Designing a nanobody against a host attachment protein

An aspartate in a short helix stood at the heart of this site, between a proline in the same helix and a neighbouring strand. The target was a host attachment protein from Oxalobacteraceae, or possibly one domain of it. All structures and binding outcomes here were predicted, not measured.

Target sequence: MAATWIVSANASRARFFSQSNLTDPLEEFEDMVNDAARLSTSEVETDRMGPTSAGKSIHNVGGATPNKTFEPKQMPDKRAAEFFARDIAEYLLRAHREGRFQQLSLVVSPQFLGALRKFLDPSLQDAVKLELNKDYTHFSPEELRQHIQMH

Starting nanobody, numbered sequentially along the chain: QVQLQESGGGLVQPGGSLRLSCAASGDLSSLYKTGWYRQAPGHQRELVAVKYNDGREEYTESVKGRFTISRDNARKMVYLQMNSLKPEDTAVYYCNARLATTTDDLTWFTNYWGQGTQVTVSS

Predicted starting complex, target first:
């Protein structure tokens, strides 16, 4: 039974760690990736590979193609980020109800923390002992532990 | 640092009403939310109602439409109006205050609890 879970996340990735005692190493047990957020970013960039195509026309010559002026009415990565936040929150709620943790620490990028909070059940919110507004999703478990303990 | 004291519990018939009160004292400058929880014998403590600093309220499904949380900030009081009480509402009711202290990018949360007040709805 894990006493404390730590979630390190941004809009594209969420890593989950457990810690039984404050002096114990963090043990990563789950890593969620949001492919929809990367796909939306890729749609904006990948069609620019052909300089003689519409992509080059957008940047280097006039005569823009319709795709140069086409912008979605809603940013796809925002909606994908909200779905990801909901998925994270639902996973945490099930695990909390199953007694897999009693305390929760959130280490989440500033841009994503608001989205995640939106979906946290009140019982989950009560379990949160610490929120750190940082994107540390690239840290090793030891680096993450050290940055949390500095506070 | 924060002390909470519940009152207003008691014995009531099904369909009746009770109003629980929670008096808060101490340093509430960092108050994030207040709420009511309950615990029946053999069950885990569960959320009943919560009121956030921004005025949002949340209720567990089984009490929606019957219970109302309110707060008097000047008197440091939190109330739970319980109407149409059912035997299933029998429990010890706890007042909770949750504080949030933020420094730069870090927020610590602290929970304070009252000692509880018994509510019994006789069958």
């Amino acid at each position: 039974m894990a006493a404390t879970w730590i979630v390190s996340a941004n809009a594209s990735r969420a890593r989950f760690f457990s810690q039984s005692n404050l002096t114990d190493p963090l043990e990563e047990f789950e890593d969620m990736v949001n492919d929809a957020a990367r796909l939306s970013t890729s749609e904006v960039e990948t069609d620019r590979m052909g300089p003689t195509s519409a992509g080059k026309s957008i940047h280097n010559v006039g005569g823009a193609t319709p795709n140069k002026t086409f912008e979605p009415k809603q940013m796809p990565d925002k909606r994908a980020a909200e779905f990801f936040a909901r998925d994270i929150a639902e996973y945490l709620l099930r695990a909390h109800r199953e007694g897999r943790f009693q305390q929760l620490s959130l280490v989440v990028s500033p841009q994503f923390l608001g989205a995640l909070r939106k979906f946290l059940d009140p019982s989950l919110q009560d379990a949160v002992k610490l929120e750190l507004n940082k994107d540390y999703t690239h840290f090793s478990p030891e680096e993450l532990r050290q940055h949390i303990q500095m506070h | 640092q924060v002390q909470l004291q519940e009152s207003g519990g008691g014995l009531v018939q099904p369909g009746g009403s009770l109003r629980l009160s929670c008096a808060a004292s101490g340093d509430l400058s960092s108050l994030y939310k207040t709420g009511w929880y309950r615990q029946a014998p053999g069950h885990q403590r569960e959320l009943v109602a919560v009121k956030y600093n921004d005025g949002r309220e949340e209720y567990t499904e089984s009490v929606k439409g019957r219970f109302t949380i309110s707060r008097d900030n000047a008197r440091k009081m939190v109330y739970l109006q319980m109407n149409s009480l059912k035997p299933e509402d029998t429990a010890v009711y706890y007042c909770n205050a949750r504080l949030a202290t933020t420094t730069d990018d870090l927020t610590w949360f602290t929970n304070y609890w009252g000692q509880g007040t018994q509510v019994t709805v006789s069958s």

That aspartate, the target's Asp126, initially met the binder's Lys33, Tyr37, Arg98 and Asn111. The binder's CDR3 ran along the target from Lys129 to Asn133, pairing backbone to backbone. Each candidate was compared with the reference, the best design up to that point. Mutations always refer to the binder.

The first candidate was Phe109Ile, in CDR3. The phenylalanine lay against the target's Val128, Lys129 and Glu131 and formed a backbone hydrogen bond with Lys129. The variant was predicted to be a far weaker binder than the reference. No reliable pose emerged, perhaps because a branched side chain could not replace a flat ring.

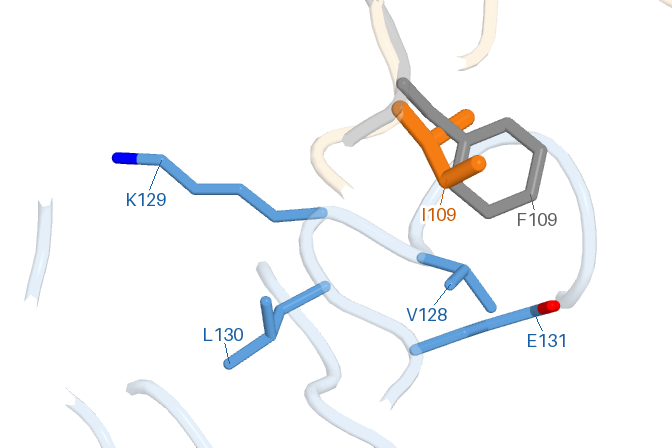
Phe109Ile beside target Val128, Lys129, Leu130 and Glu131, with the old side chain gray, the new one orange and the target's residues blue. Each close-up shows one of several predicted models, with close polar atoms joined by dashes; the description keeps to bonds found in a majority of the models.

Next came Glu58Tyr + Trp108Leu. Glu58, in CDR2, only grazed the target's Pro122, while Trp108, in CDR3, rested on its Lys129 and Leu130. This variant was expected to bind more tightly and became the reference. Tyr58 now packed on Pro122, Leu108 kept only the Leu130 contact, and the binder's Lys33 gained a hydrogen bond to the Pro122 backbone. Aromatic rings stack well on proline, a plausible source of the gain, although neither mutation was tried alone.

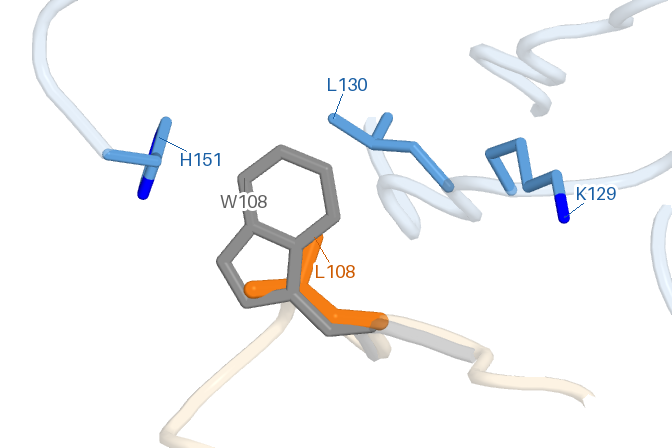
Trp108Leu with target Lys129, Leu130 and His151.

Tyr58Arg then replaced the ring lying on the target's Pro122. The variant showed poorer predicted binding. Arginine still reached the proline, but the bond from Lys33 to its backbone disappeared. A flexible, charged side chain probably made a poorer cover for this nonpolar spot.

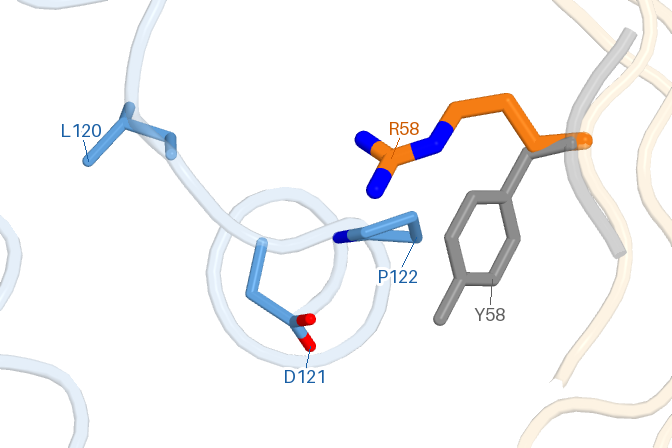
Tyr58Arg with target Leu120, Asp121 and Pro122.

Phe109Lys returned to the ring that spanned the target's Val128, Lys129 and Glu131. The mutation greatly weakened modelled binding. Again the nanobody found no convincing placement. Lysine might have paired with Glu131, but like isoleucine it lacked a flat face, and it brought positive charge near Lys129.

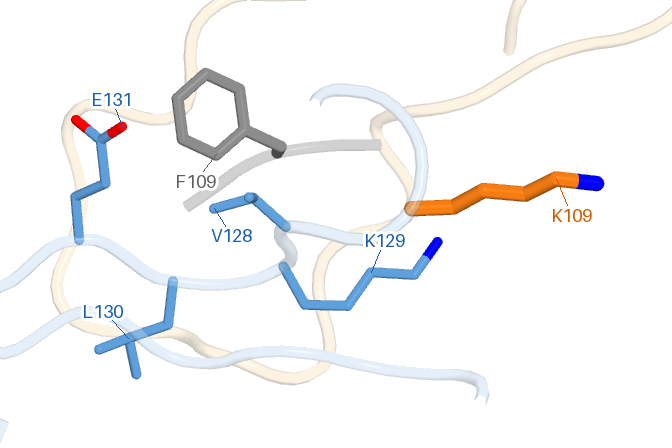
Phe109Lys laid onto the earlier design's pose, with target Val128, Lys129, Leu130 and Glu131.

Leu106His altered a CDR3 leucine nestled against the target's Leu130, Leu132 and His151. Set against the reference, this was a weaker binder in the prediction. Histidine touched the same residues, so the likely cost was chemical: a polar ring sat on a largely hydrophobic patch.

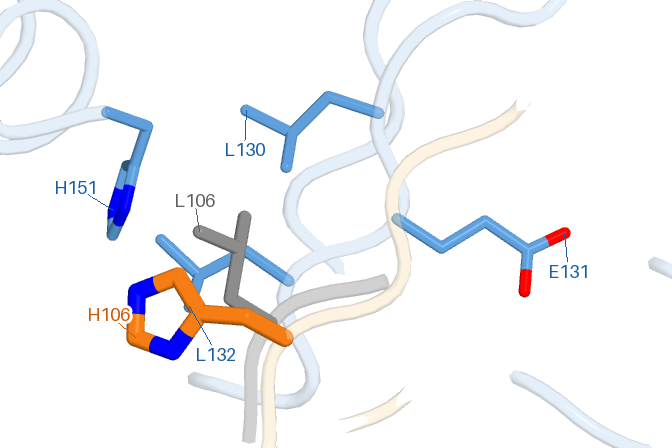
Leu106His with target Leu130, Glu131, Leu132 and His151.

Tyr32Arg changed a CDR1 residue that merely brushed the target's Gln125. The variant was expected to bind about as well as the reference, which stayed in place. Arginine made no lasting contact, suggesting that this position lay at the margin. The Lys33 bond to Pro122 was also lost, so that bond alone probably mattered little.

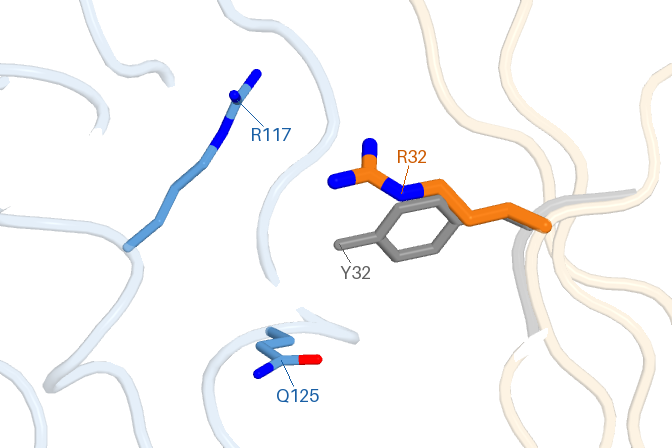
Tyr32Arg with target Arg117 and Gln125.

Lys33Asn, also in CDR1, removed the lysine that formed a salt bridge with the target's Asp126 and bonded to the Pro122 backbone. The variant showed better predicted binding and became the reference. Asn33 hydrogen-bonded to the target's Gln125, the framework residue Tyr37 switched its bond from Asp126 to Gln125, and Arg98 packed against that glutamine too. The binder's Tyr52 lost its bond to Gln125, and Asn111 its bond to the Asp126 backbone. A short, neutral amide apparently allowed a better arrangement around Gln125, worth more than the salt bridge.

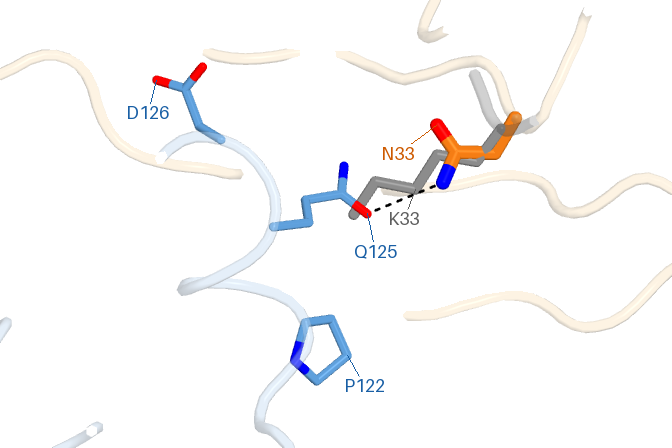
Lys33Asn with target Pro122, Gln125 and Asp126.

Tyr52Asn + Phe109Trp followed. Tyr52, in CDR2, now only skimmed the target's Pro122 and Gln125, while Phe109 still covered Val128, Lys129 and Glu131. The pair weakened computed binding. Asn52 stayed in faint contact with Gln125, and tryptophan preserved all of the phenylalanine's interactions. The contacts did not explain the loss, and either mutation could have caused it.

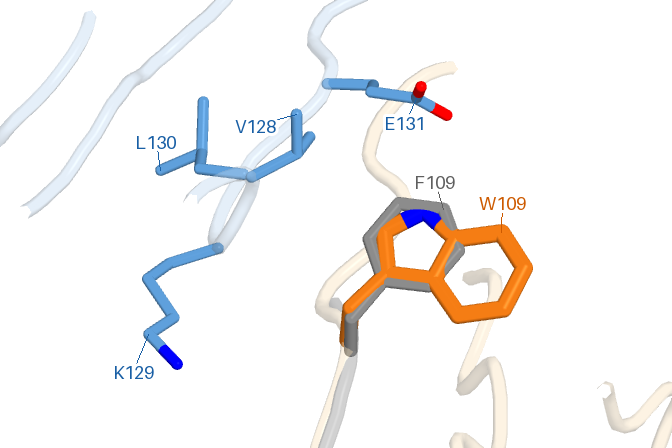
Phe109Trp with target Val128, Lys129, Leu130 and Glu131.

Leu106His was then tried in the Asn33 background, where the leucine still lay on the target's Leu130, Leu132 and His151. It was again predicted to be a weaker binder. Histidine kept those neighbours, but the binder's Asp105 stopped packing on the target's Asn133. The repeat supported a preference for a nonpolar side chain here.

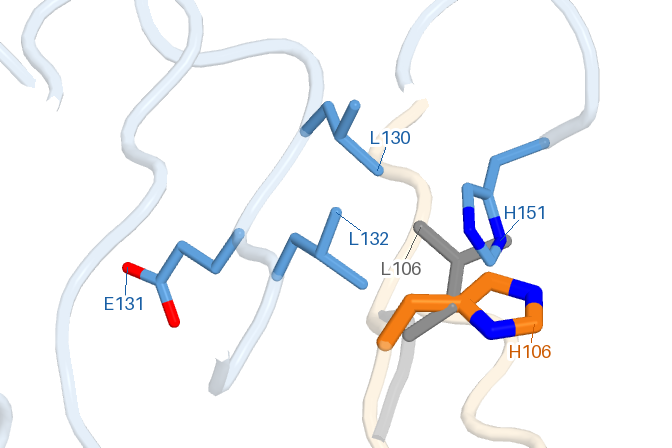
Leu106His with target Leu130, Glu131, Leu132 and His151.

Leu106His + Asn111Asp combined replacement of that leucine with a change at CDR3 Asn111, by now only lightly touching the target's Asp126 and Lys129. The variant was expected to bind far less tightly. Asp111 formed a salt bridge with Lys129, but His106 retained only Leu132. Since histidine alone had cost less, the aspartate probably added to the damage, perhaps by drawing the loop away from the hydrophobic patch.

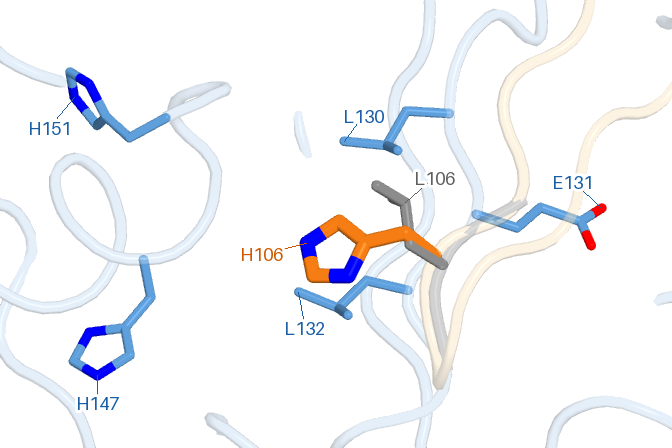
Leu106His with target Leu130, Glu131, Leu132, His147 and His151.

Asn111Arg put a positive charge in place of the same asparagine at the edge of the target's Asp126 and Lys129. The variant showed much poorer modelled binding. Arginine gained a salt bridge to Asp126 and a bond to its backbone, and Tyr37 and Arg98 also shifted toward Asp126. Meanwhile Asn33 and Tyr37 released Gln125, and the binder's Leu47 left Pro122. The new charge pair seemed to come at the expense of more useful contacts.

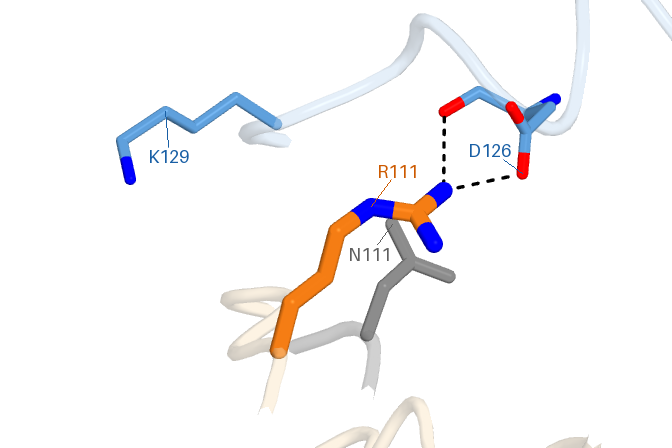
Asn111Arg with target Asp126 and Lys129.

Asn33Ile + Asn111Gly exchanged both the asparagine bonded to the target's Gln125 and the one bordering Asp126 and Lys129. Together they sharply weakened predicted binding. Ile33 packed on Gln125 but could not hydrogen-bond to it, and Gly111 made no steady contact. The missing bond, a floppier loop, or both may have been responsible.

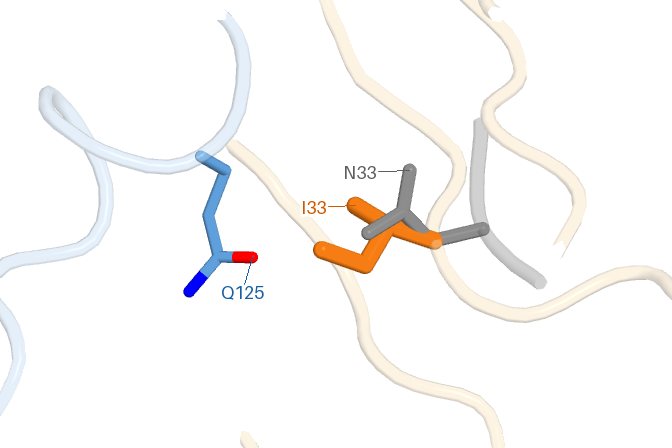
Asn33Ile with target Gln125.

In Val50Asn + Phe109His, the CDR2 valine had hardly reached the target's Gln125, and the phenylalanine had lain across Val128, Lys129 and Glu131. This variant was computed to be a far weaker binder. Asn50 bonded to Asp126, and His109 held Val128 and Lys129 but traded packing on Glu131 for a hydrogen bond. Asn33 and Tyr37 lost their bonds to Gln125, and Arg98 moved toward Asp126. That drift resembled the one with Arg111 and may explain the loss, though the two mutations could not be separated.

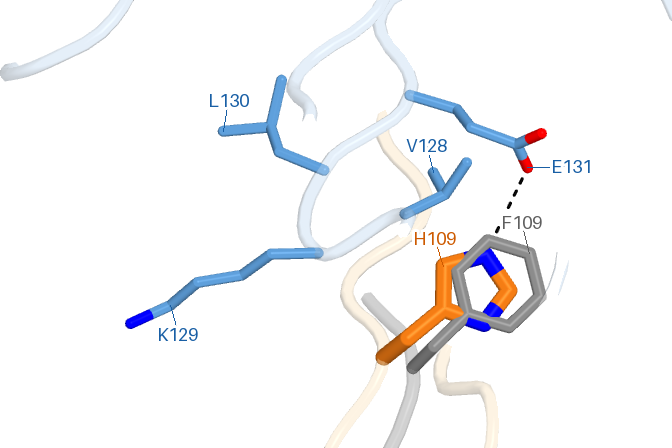
Phe109His with target Val128, Lys129, Leu130 and Glu131.

Tyr52Thr + Arg98Asn replaced the tyrosine skirting the target's Pro122 and Gln125, along with the CDR3 arginine that packed on Gln125 and bonded to the backbone of Gln125 and Val128. The variant was expected to bind less tightly. Thr52 had no stable contact, and Asn98 kept the packing without the bonds. Asparagine was probably too short to reach those backbone carbonyls, although losing Tyr52 may also have counted.

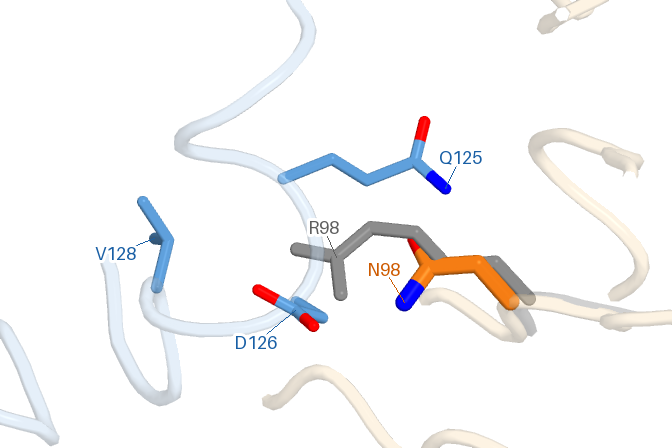
Arg98Asn with target Gln125, Asp126 and Val128.

Asn33Ser + Thr107Leu changed the asparagine bonded to the target's Gln125 and a CDR3 threonine whose backbone paired with Glu131. The variant showed far poorer predicted binding. Ser33 scarcely reached Gln125, though Tyr52 regained a bond to it, and Leu107 kept the backbone pairing while adding packing on Glu131. Serine may have been too short, or the loop may have missed threonine's preference for strand geometry.

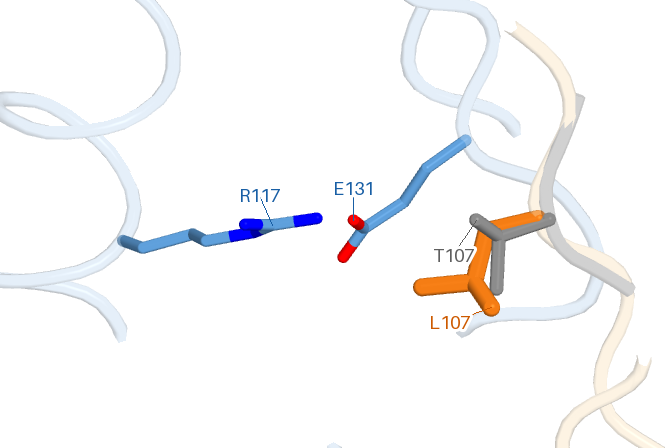
Thr107Leu with target Arg117 and Glu131.

The best design overall carried Lys33Asn + Glu58Tyr + Trp108Leu. It was predicted to bind far better than the starting nanobody, with moderate confidence in the modelled interface.

Final sequence: QVQLQESGGGLVQPGGSLRLSCAASGDLSSLYNTGWYRQAPGHQRELVAVKYNDGREYYTESVKGRFTISRDNARKMVYLQMNSLKPEDTAVYYCNARLATTTDDLTLFTNYWGQGTQVTVSS

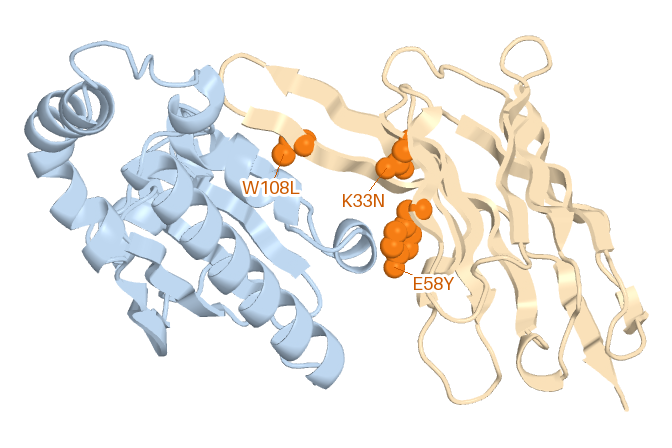
The whole final complex, with the target pale blue, the binder pale orange and the side chains that differ from the start as orange spheres.

Along the target's strand, the predictions favored backbone pairing through binder positions 105, 107 and 109, with Asp105 beside the target's Lys134. Position 109 suited phenylalanine, since only ring side chains held a pose there. Position 106 suited a nonpolar leucine against Leu130, Leu132 and His151, and leucine sufficed at 108.

At the target's helix, the predictions favored Tyr58 and Leu47 over Pro122, Asn33 and Tyr37 bonded to Gln125, and a long donor, Arg98, reaching the backbone. Position 111 fared best as neutral asparagine. The changes to avoid were removing the ring at 109, placing histidine at 106 or arginine at 58, and adding salt bridges or hydrogen bonds to Asp126 at the expense of Gln125.